The target is an E2 ubiquitin-conjugating enzyme, a protein that relays ubiquitin on its way to substrates. The site is a helical stretch near its N-terminus, together with the neighbouring strand and loop.

Target sequence: MVVHSCNPRTADPGICPTSDPAKAMSTPARRRLMRDFKRLQEDPPAGVSGAPSENNIMVWNAVIFGPEGTPFEDGTFKLTIEFTEEYPNKPPTVRFVSKMFHPNVYADGSICLDILQNRWSPTYDVSSILTSIQSLLDEPNPNSPANSQAAQLYQENKREYEKRVSAIVEQSWRDC

Starting minibinder, 74 residues: PSIERTARFVRLLLRMAERQQRILRAQGGGTREEREAVRQWARDALDFVEGEPELRLRPDFYRDVRRRLREVIQ

A model of the two together, with the target as the first chain:
Amino acid sequence: MVVHSCNPRTADPGICPTSDPAKAMSTPARRRLMRDFKRLQEDPPAGVSGAPSENNIMVWNAVIFGPEGTPFEDGTFKLTIEFTEEYPNKPPTVRFVSKMFHPNVYADGSICLDILQNRWSPTYDVSSILTSIQSLLDEPNPNSPANSQAAQLYQENKREYEKRVSAIVEQSWRDC
Amino acid sequence: PSIERTARFVRLLLRMAERQQRILRAQGGGTREEREAVRQWARDALDFVEGEPELRLRPDFYRDVRRRLREVIQ
């Protein structure tokens, strides 16, 4: 059903006369996401998974398992990935849904990572995005603090940092 | 498993095509450009389905999805 964006009296989403979604169904972004999905199925990276949401190929749900040998080990962290029609020329927006405690992750779950910003390349795909975020869990970037408390503990009190991370790892198992 | 995840993805592709076709019918058939966009999506979806050899391990599903996508393409 239609709730609209241009004029409340018209009932269809995307109702401006030039914006009918049907005219743009098969877009380069959507065709690229078909290829990204195929690659994830054929060559799955260890410890990550991802697929479109049930009703929208432009929004994906993903999971990253915390790497062995890190404070995040065994954590099961859920993320969303939101694409625009400018993908892959522009990066998607990636956000943790699971509660997170990491120097480079904001309180709202958004991620400070260069490949999602000024170092984006159209050659990166969903697989490389997820593996880069997984690597970030193991190697925080001290030059991009998004969570000052986590960054401070990481530098100054590793025992307390790891205690806080262990708590969110445990919480990740209970998120229903 | 992999085949179940692929099957769910394929169902999404098919739902997108069939839903948009129903919307156009409710609006009096849509313009030629609108109908062709739906057909192109269904062709892209059909290409994806036919490029996934593991789906042939589910022959009833494979045949049904291809038939329904071809109906949208018509």

Every structure and every verdict on binding here is a computed prediction, with nothing measured. The binder faces the target with two helices. Each trial makes mutations in the binder and is compared with the reference, the best design so far.

Suppose we can afford only variants that improve binding: does M16W/D44Y qualify? Binder M16 packs against target I57, while binder D44 hydrogen-bonds to target S26 and rests against R31 and M34. It doesn't; predicted binding falls sharply, and no reliable complex emerges. Two bulky rings may be more than this interface can accommodate.

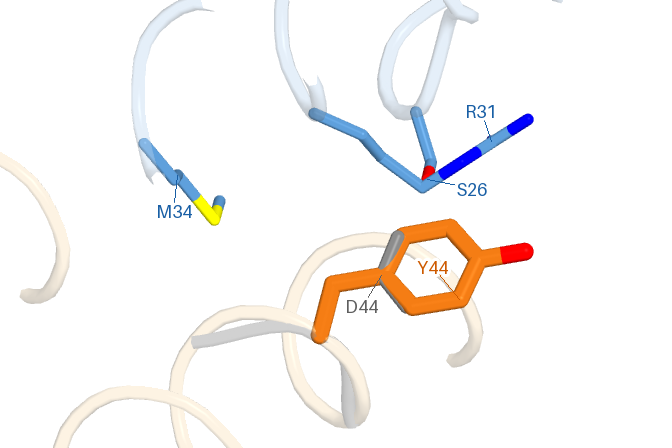
D44Y overlaid on the earlier pose beside target S26, R31 and M34, with the old side chain gray, the new one orange and target residues blue. Here and below, any dashes link polar atoms that lie close in one sampled model; only those that persist from model to model count as bonds in the text.

Does L12I/E34S/E52R improve or worsen binding? Binder L12 lies against target P52, N55 and I57, E34 sits near the like-charged target D20, and E52 forms a salt bridge with target K38. It worsens predicted binding greatly, leaving the binder's placement uncertain. Arginine could repel K38, and isoleucine's branching may fit the loop poorly, but the effects cannot be separated.

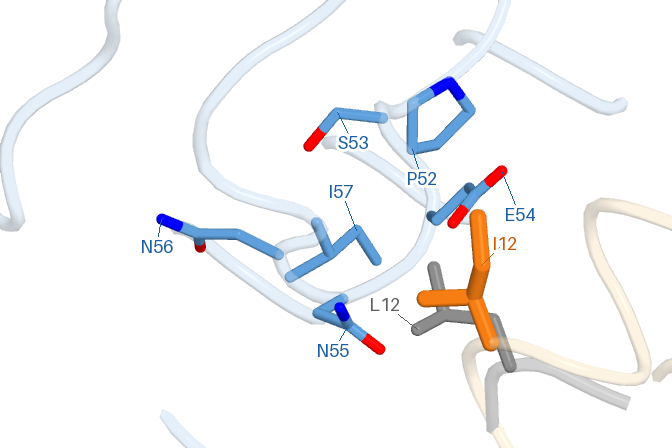
L12I beside target P52, N55 and I57.

Does L13I/Q20D/A45S improve recognition of the target? Binder L13 packs against target M34, Q20 against target M25, and A45 just grazes M34. Yes, predicted recognition improves, and all three mutations enter the reference. I13 and S45 keep much the same contacts, while binder D20 stays against M25 and adds a salt bridge to target R30. That charge pair is a plausible source of the gain, though it is not tested alone.

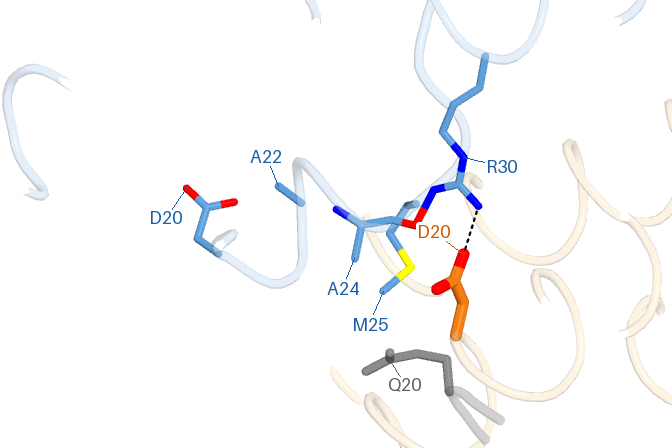
Q20D with target A22, M25 and R30.

Is L24I/W41Q worth keeping? Binder L24 rests on target M25, and W41 spreads across target S26, R30, M34 and I57. It isn't; computed binding drops steeply. I24 only brushes M25. Binder Q41 hydrogen-bonds to the M25 backbone and meets T27 and R30, but no longer reaches M34 or I57. A flexible amide probably makes a poor substitute for a broad ring here.

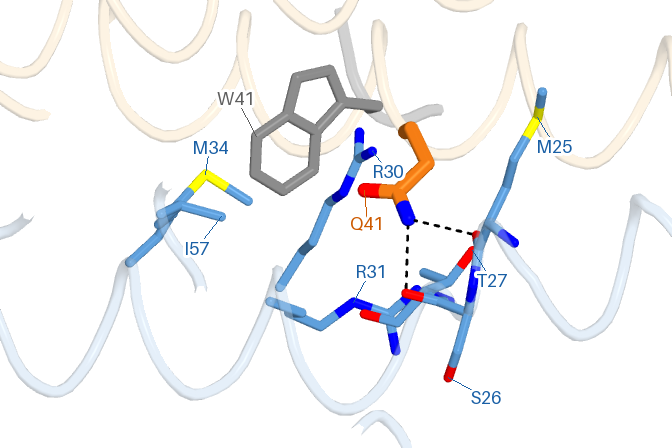
W41Q among target M25, T27, R30, M34 and I57.

Which way does E34D/G51Y move binding? Binder E34 skims target P21, A22 and M25, and the backbone of G51 hydrogen-bonds to target K38. Predicted binding goes far down. D34 has no lasting partner, Y51 merely grazes K38, and the salt bridges from binder D20 to target R30 and binder D44 to target R31 disappear. Losses so far from the mutations suggest that the whole binder shifts.

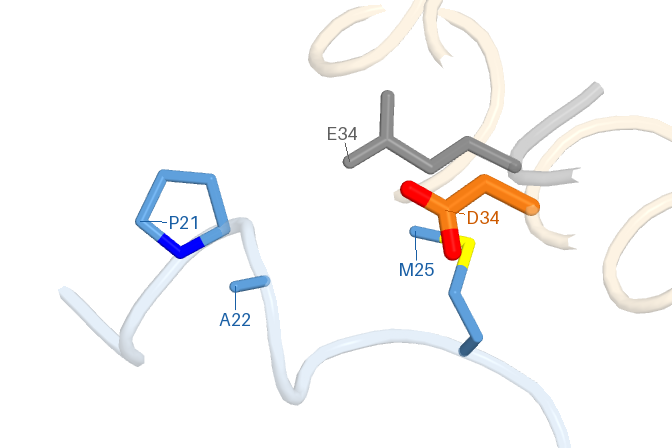
E34D near target P21, A22 and M25.

Would R19Y/V38Y recognize the target better? Binder R19 lies near the like-charged target R30, and V38 packs against target M25. No, modelled recognition is much worse, with no dependable binding pose. Any relief of charge repulsion may be outweighed by crowding where tyrosine replaces the compact valine.

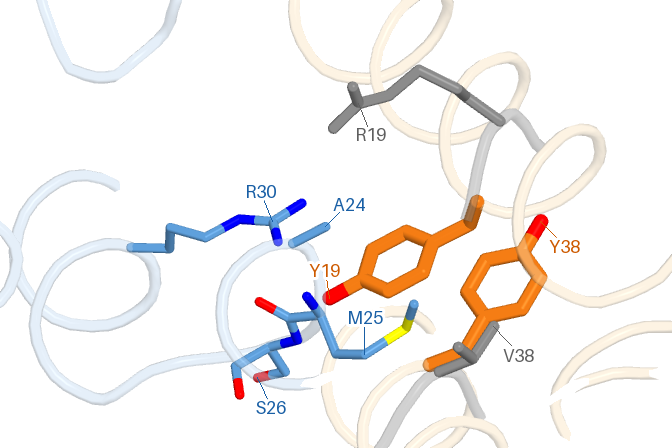
R19Y/V38Y overlaid on the earlier pose near target M25 and R30.

Does R15Q/W41H earn a place? Binder R15 hydrogen-bonds to the backbone of target E54, and W41 covers target S26, R30, M34 and I57. It does; predicted binding goes up, and both mutations join the reference. Q15 only brushes E54 and N55, while H41 both packs against R30 and hydrogen-bonds to it. Histidine may suit this spot by offering a polar partner while keeping the flat ring that glutamine lacks, although R15Q could also contribute.

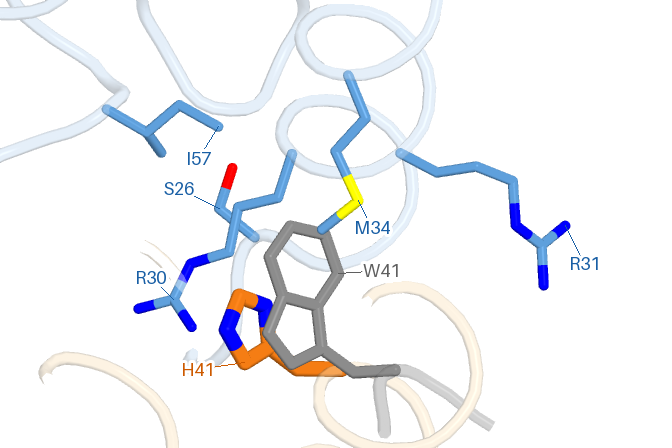
W41H beside target S26, R30, M34 and I57.

Does P1S/T6L help or hurt? Binder P1 has no regular partner, and T6 hydrogen-bonds to target Q41. It helps predicted binding, and this variant becomes the reference. S1 remains free, L6 lightly touches target F37 and Q41, and binder S2 gains a hydrogen bond to Q41. These small changes do not clearly explain the gain, though leucine's preference for helices might play a part.

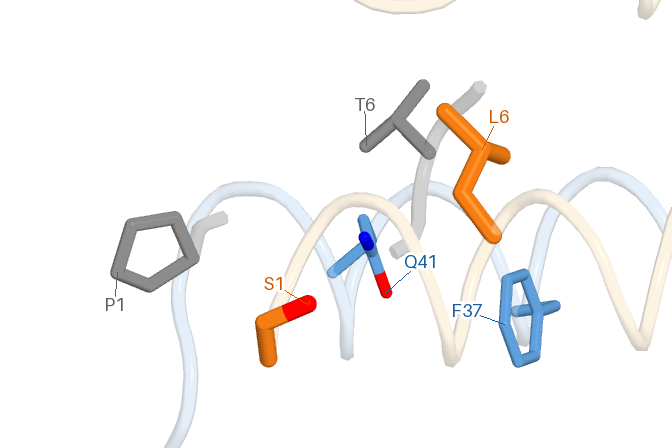
P1S/T6L, with target F37 and Q41.

Does H41Q/F48M sharpen recognition? Binder H41 engages target R30, and F48 lies across target M34, F37 and K38. No, predicted recognition deteriorates badly, and the complex cannot be placed with confidence. Both mutations trade a rigid ring for a flexible chain, which probably costs packing. Glutamine at 41 again accompanies a loss, again with another mutation present.

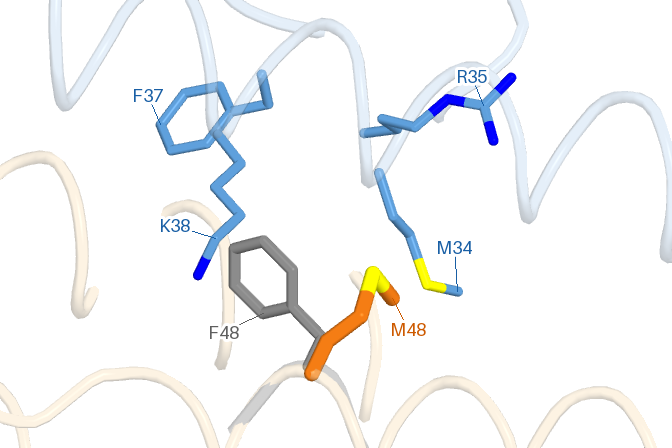
F48M overlaid on the earlier pose beside target M34, F37 and K38.

Would S2H/Q15H/D20A make the cut? Binder S2 hydrogen-bonds to target Q41, Q15 skims target E54 and N55, and D20 contacts target M25 and pairs with R30. It wouldn't; computed binding is far weaker, without a trustworthy pose. Alanine cannot make the salt bridge, and histidine may disturb the bonds to Q41.

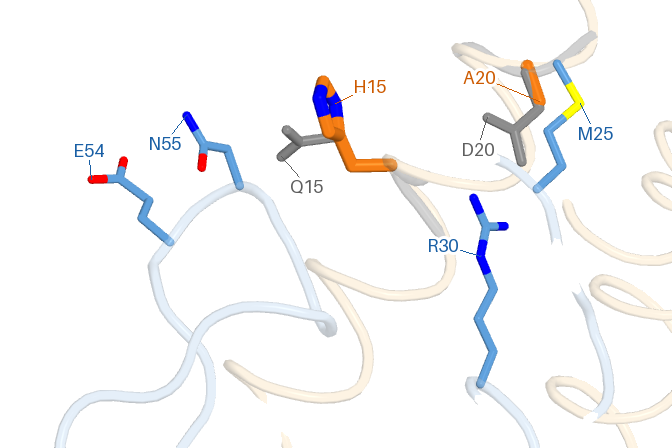
Q15H/D20A overlaid on the earlier pose with target M25, R30, E54 and N55.

Is binding better or worse with L6D/Q15R/E34A? Binder L6 grazes target F37 and Q41, Q15 grazes target E54 and N55, and E34 rests on target A22. It is predicted to be much worse. Yet D6 hydrogen-bonds to Q41, R15 regains the E54 backbone, and A34 still meets A22. Binder S2 loses a hydrogen bond to Q41 and binder R5 leaves F37, so a charge beside that hydrophobic ring may unsettle the start of the helix.

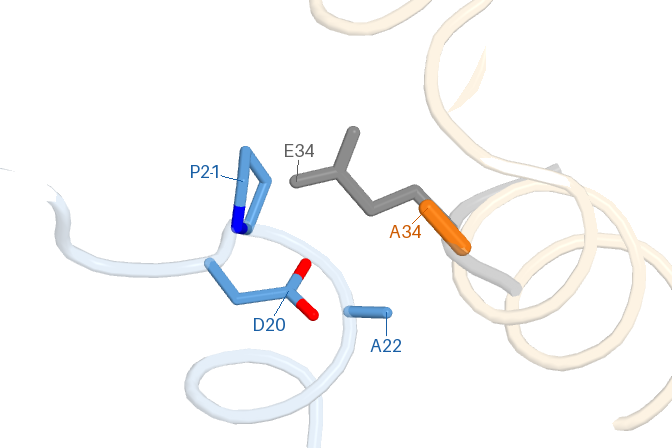
E34A near target D20, P21 and A22.

Does A37S/E52D give better recognition? Binder A37 just reaches target T27, while E52 pairs with target K38 and lies near the like-charged E42. No; predicted recognition is essentially unchanged, and the reference stays. S37 packs against target M25, D52 has no stable partner, and binder F48 and G51 also lose K38. The K38 contacts may be dispensable, or their loss may be offset by the new packing and less repulsion from E42.

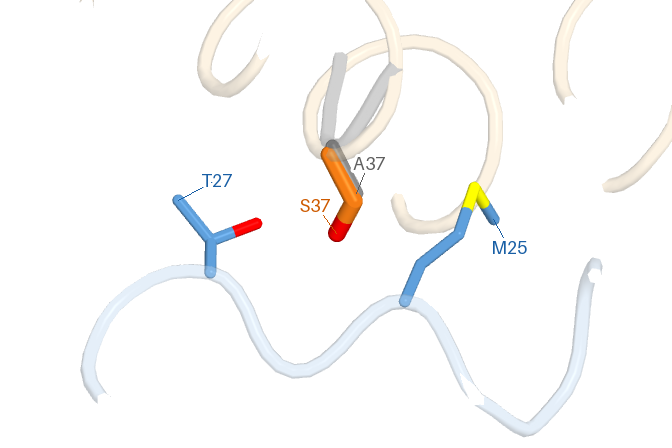
A37S with target M25 and T27.

Should F9V/D44F go forward? Binder F9 nestles among target M34, F37, P52 and I57, while D44 packs against target R31 and M34 and forms a salt bridge with R31. It shouldn't; predicted binding plunges, and no convincing complex forms. Valine probably underfills the hydrophobic patch, while phenylalanine at 44 replaces a charge with bulk, as tyrosine did.

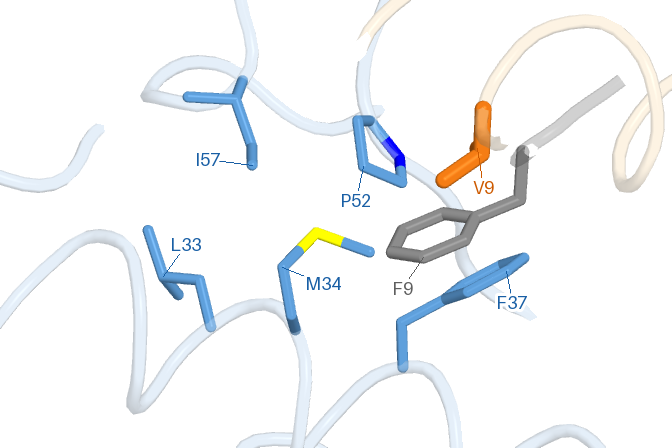
F9V among target M34, F37, P52 and I57.

Does D20E/D44A strengthen or weaken binding? These binder aspartates pair with target R30 and R31 respectively, and also touch M25 and M34. It weakens modelled binding considerably. E20 keeps the R30 bridge but leaves M25; A44 keeps its packing but loses the R31 bridge, and binder D47 pairs with R31 instead. Both arginines still have partners, so the length and placement of the acids seem to matter as well as their charge.

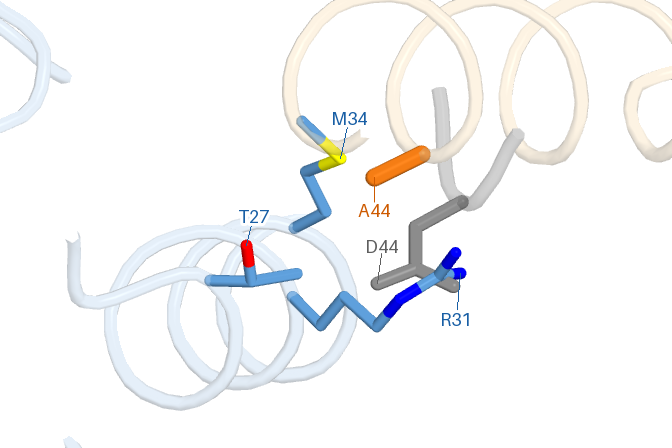
D44A beside target T27, R31 and M34.

Is the target better recognized with D20Y/E52Q? Binder D20 meets target M25 and R30, and E52 pairs with target K38. No, computed recognition is far poorer, and the pose is unresolved. Both salt bridges become impossible. Since losing the K38 bridge was tolerated earlier, tyrosine at 20 is the likelier cause.

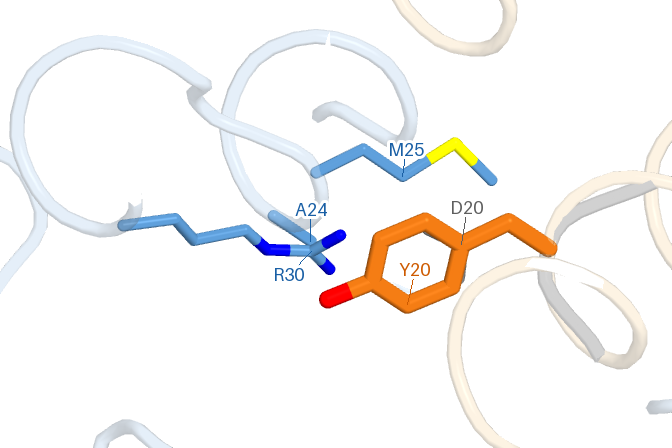
D20Y overlaid on the earlier pose near target M25 and R30.

Does D20K/A26D qualify as an improvement? Binder D20 contacts target M25 and pairs with R30, whereas A26 has no consistent partner. It doesn't; predicted binding falls a long way, with no credible pose. Lysine would put a positive charge beside R30, probably turning attraction into repulsion, though A26D may contribute too.

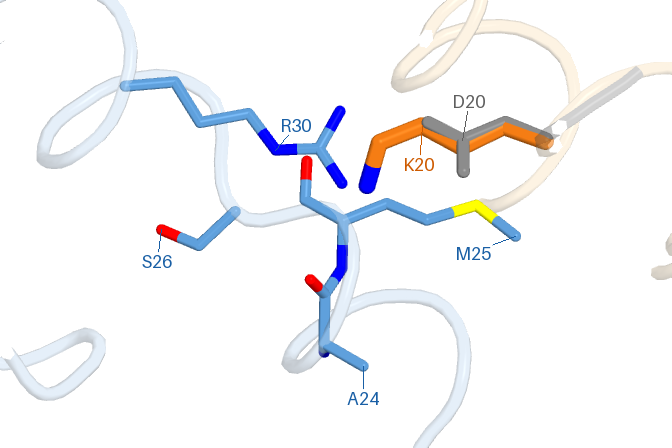
D20K overlaid on the earlier pose near target M25 and R30.

The best design overall carries P1S/T6L/L13I/R15Q/Q20D/W41H/A45S. It is predicted to bind far better than the start, with a confidently modelled interface.

Final sequence: SSIERLARFVRLILQMAERDQRILRAQGGGTREEREAVRQHARDSLDFVEGEPELRLRPDFYRDVRRRLREVIQ

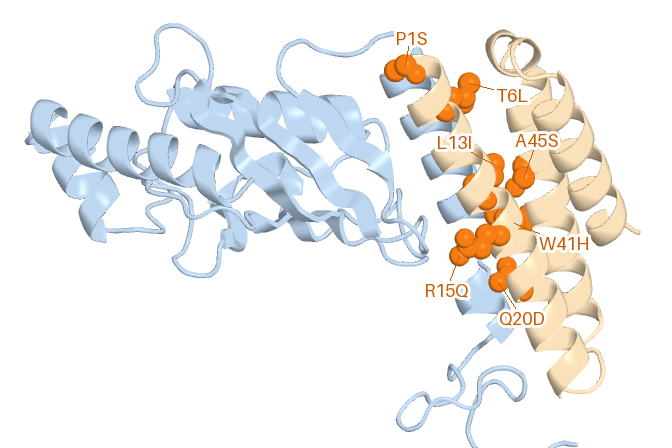
The final complex, with the target pale blue, the binder pale orange and the changed side chains as orange spheres.

So what does this target want from a binder? Mutations came in groups, so single-position lessons remain inferences. The predictions favor hydrophobic cover for target M34, F37, P52 and I57, supplied by aromatic rings at binder 9 and 48, leucine at 12 and methionine at 16. They favor aspartates at binder 20 and 44, facing target R30 and R31, and histidine at 41 against R30. At the edges, binder S2 and R5 hydrogen-bond to target Q41, while L24 and V38 cover target M25. The salt bridge from binder E52 to target K38 looks less essential.

The predictions argue against bulky rings at binder 16, 20, 38, 44 and 51, a shrunken side chain at 9, glutamine at 41, an acid at 6 and a positive charge at 20. Above all, they favor keeping the hydrophobic patch covered and a short acid opposite each of the two arginines.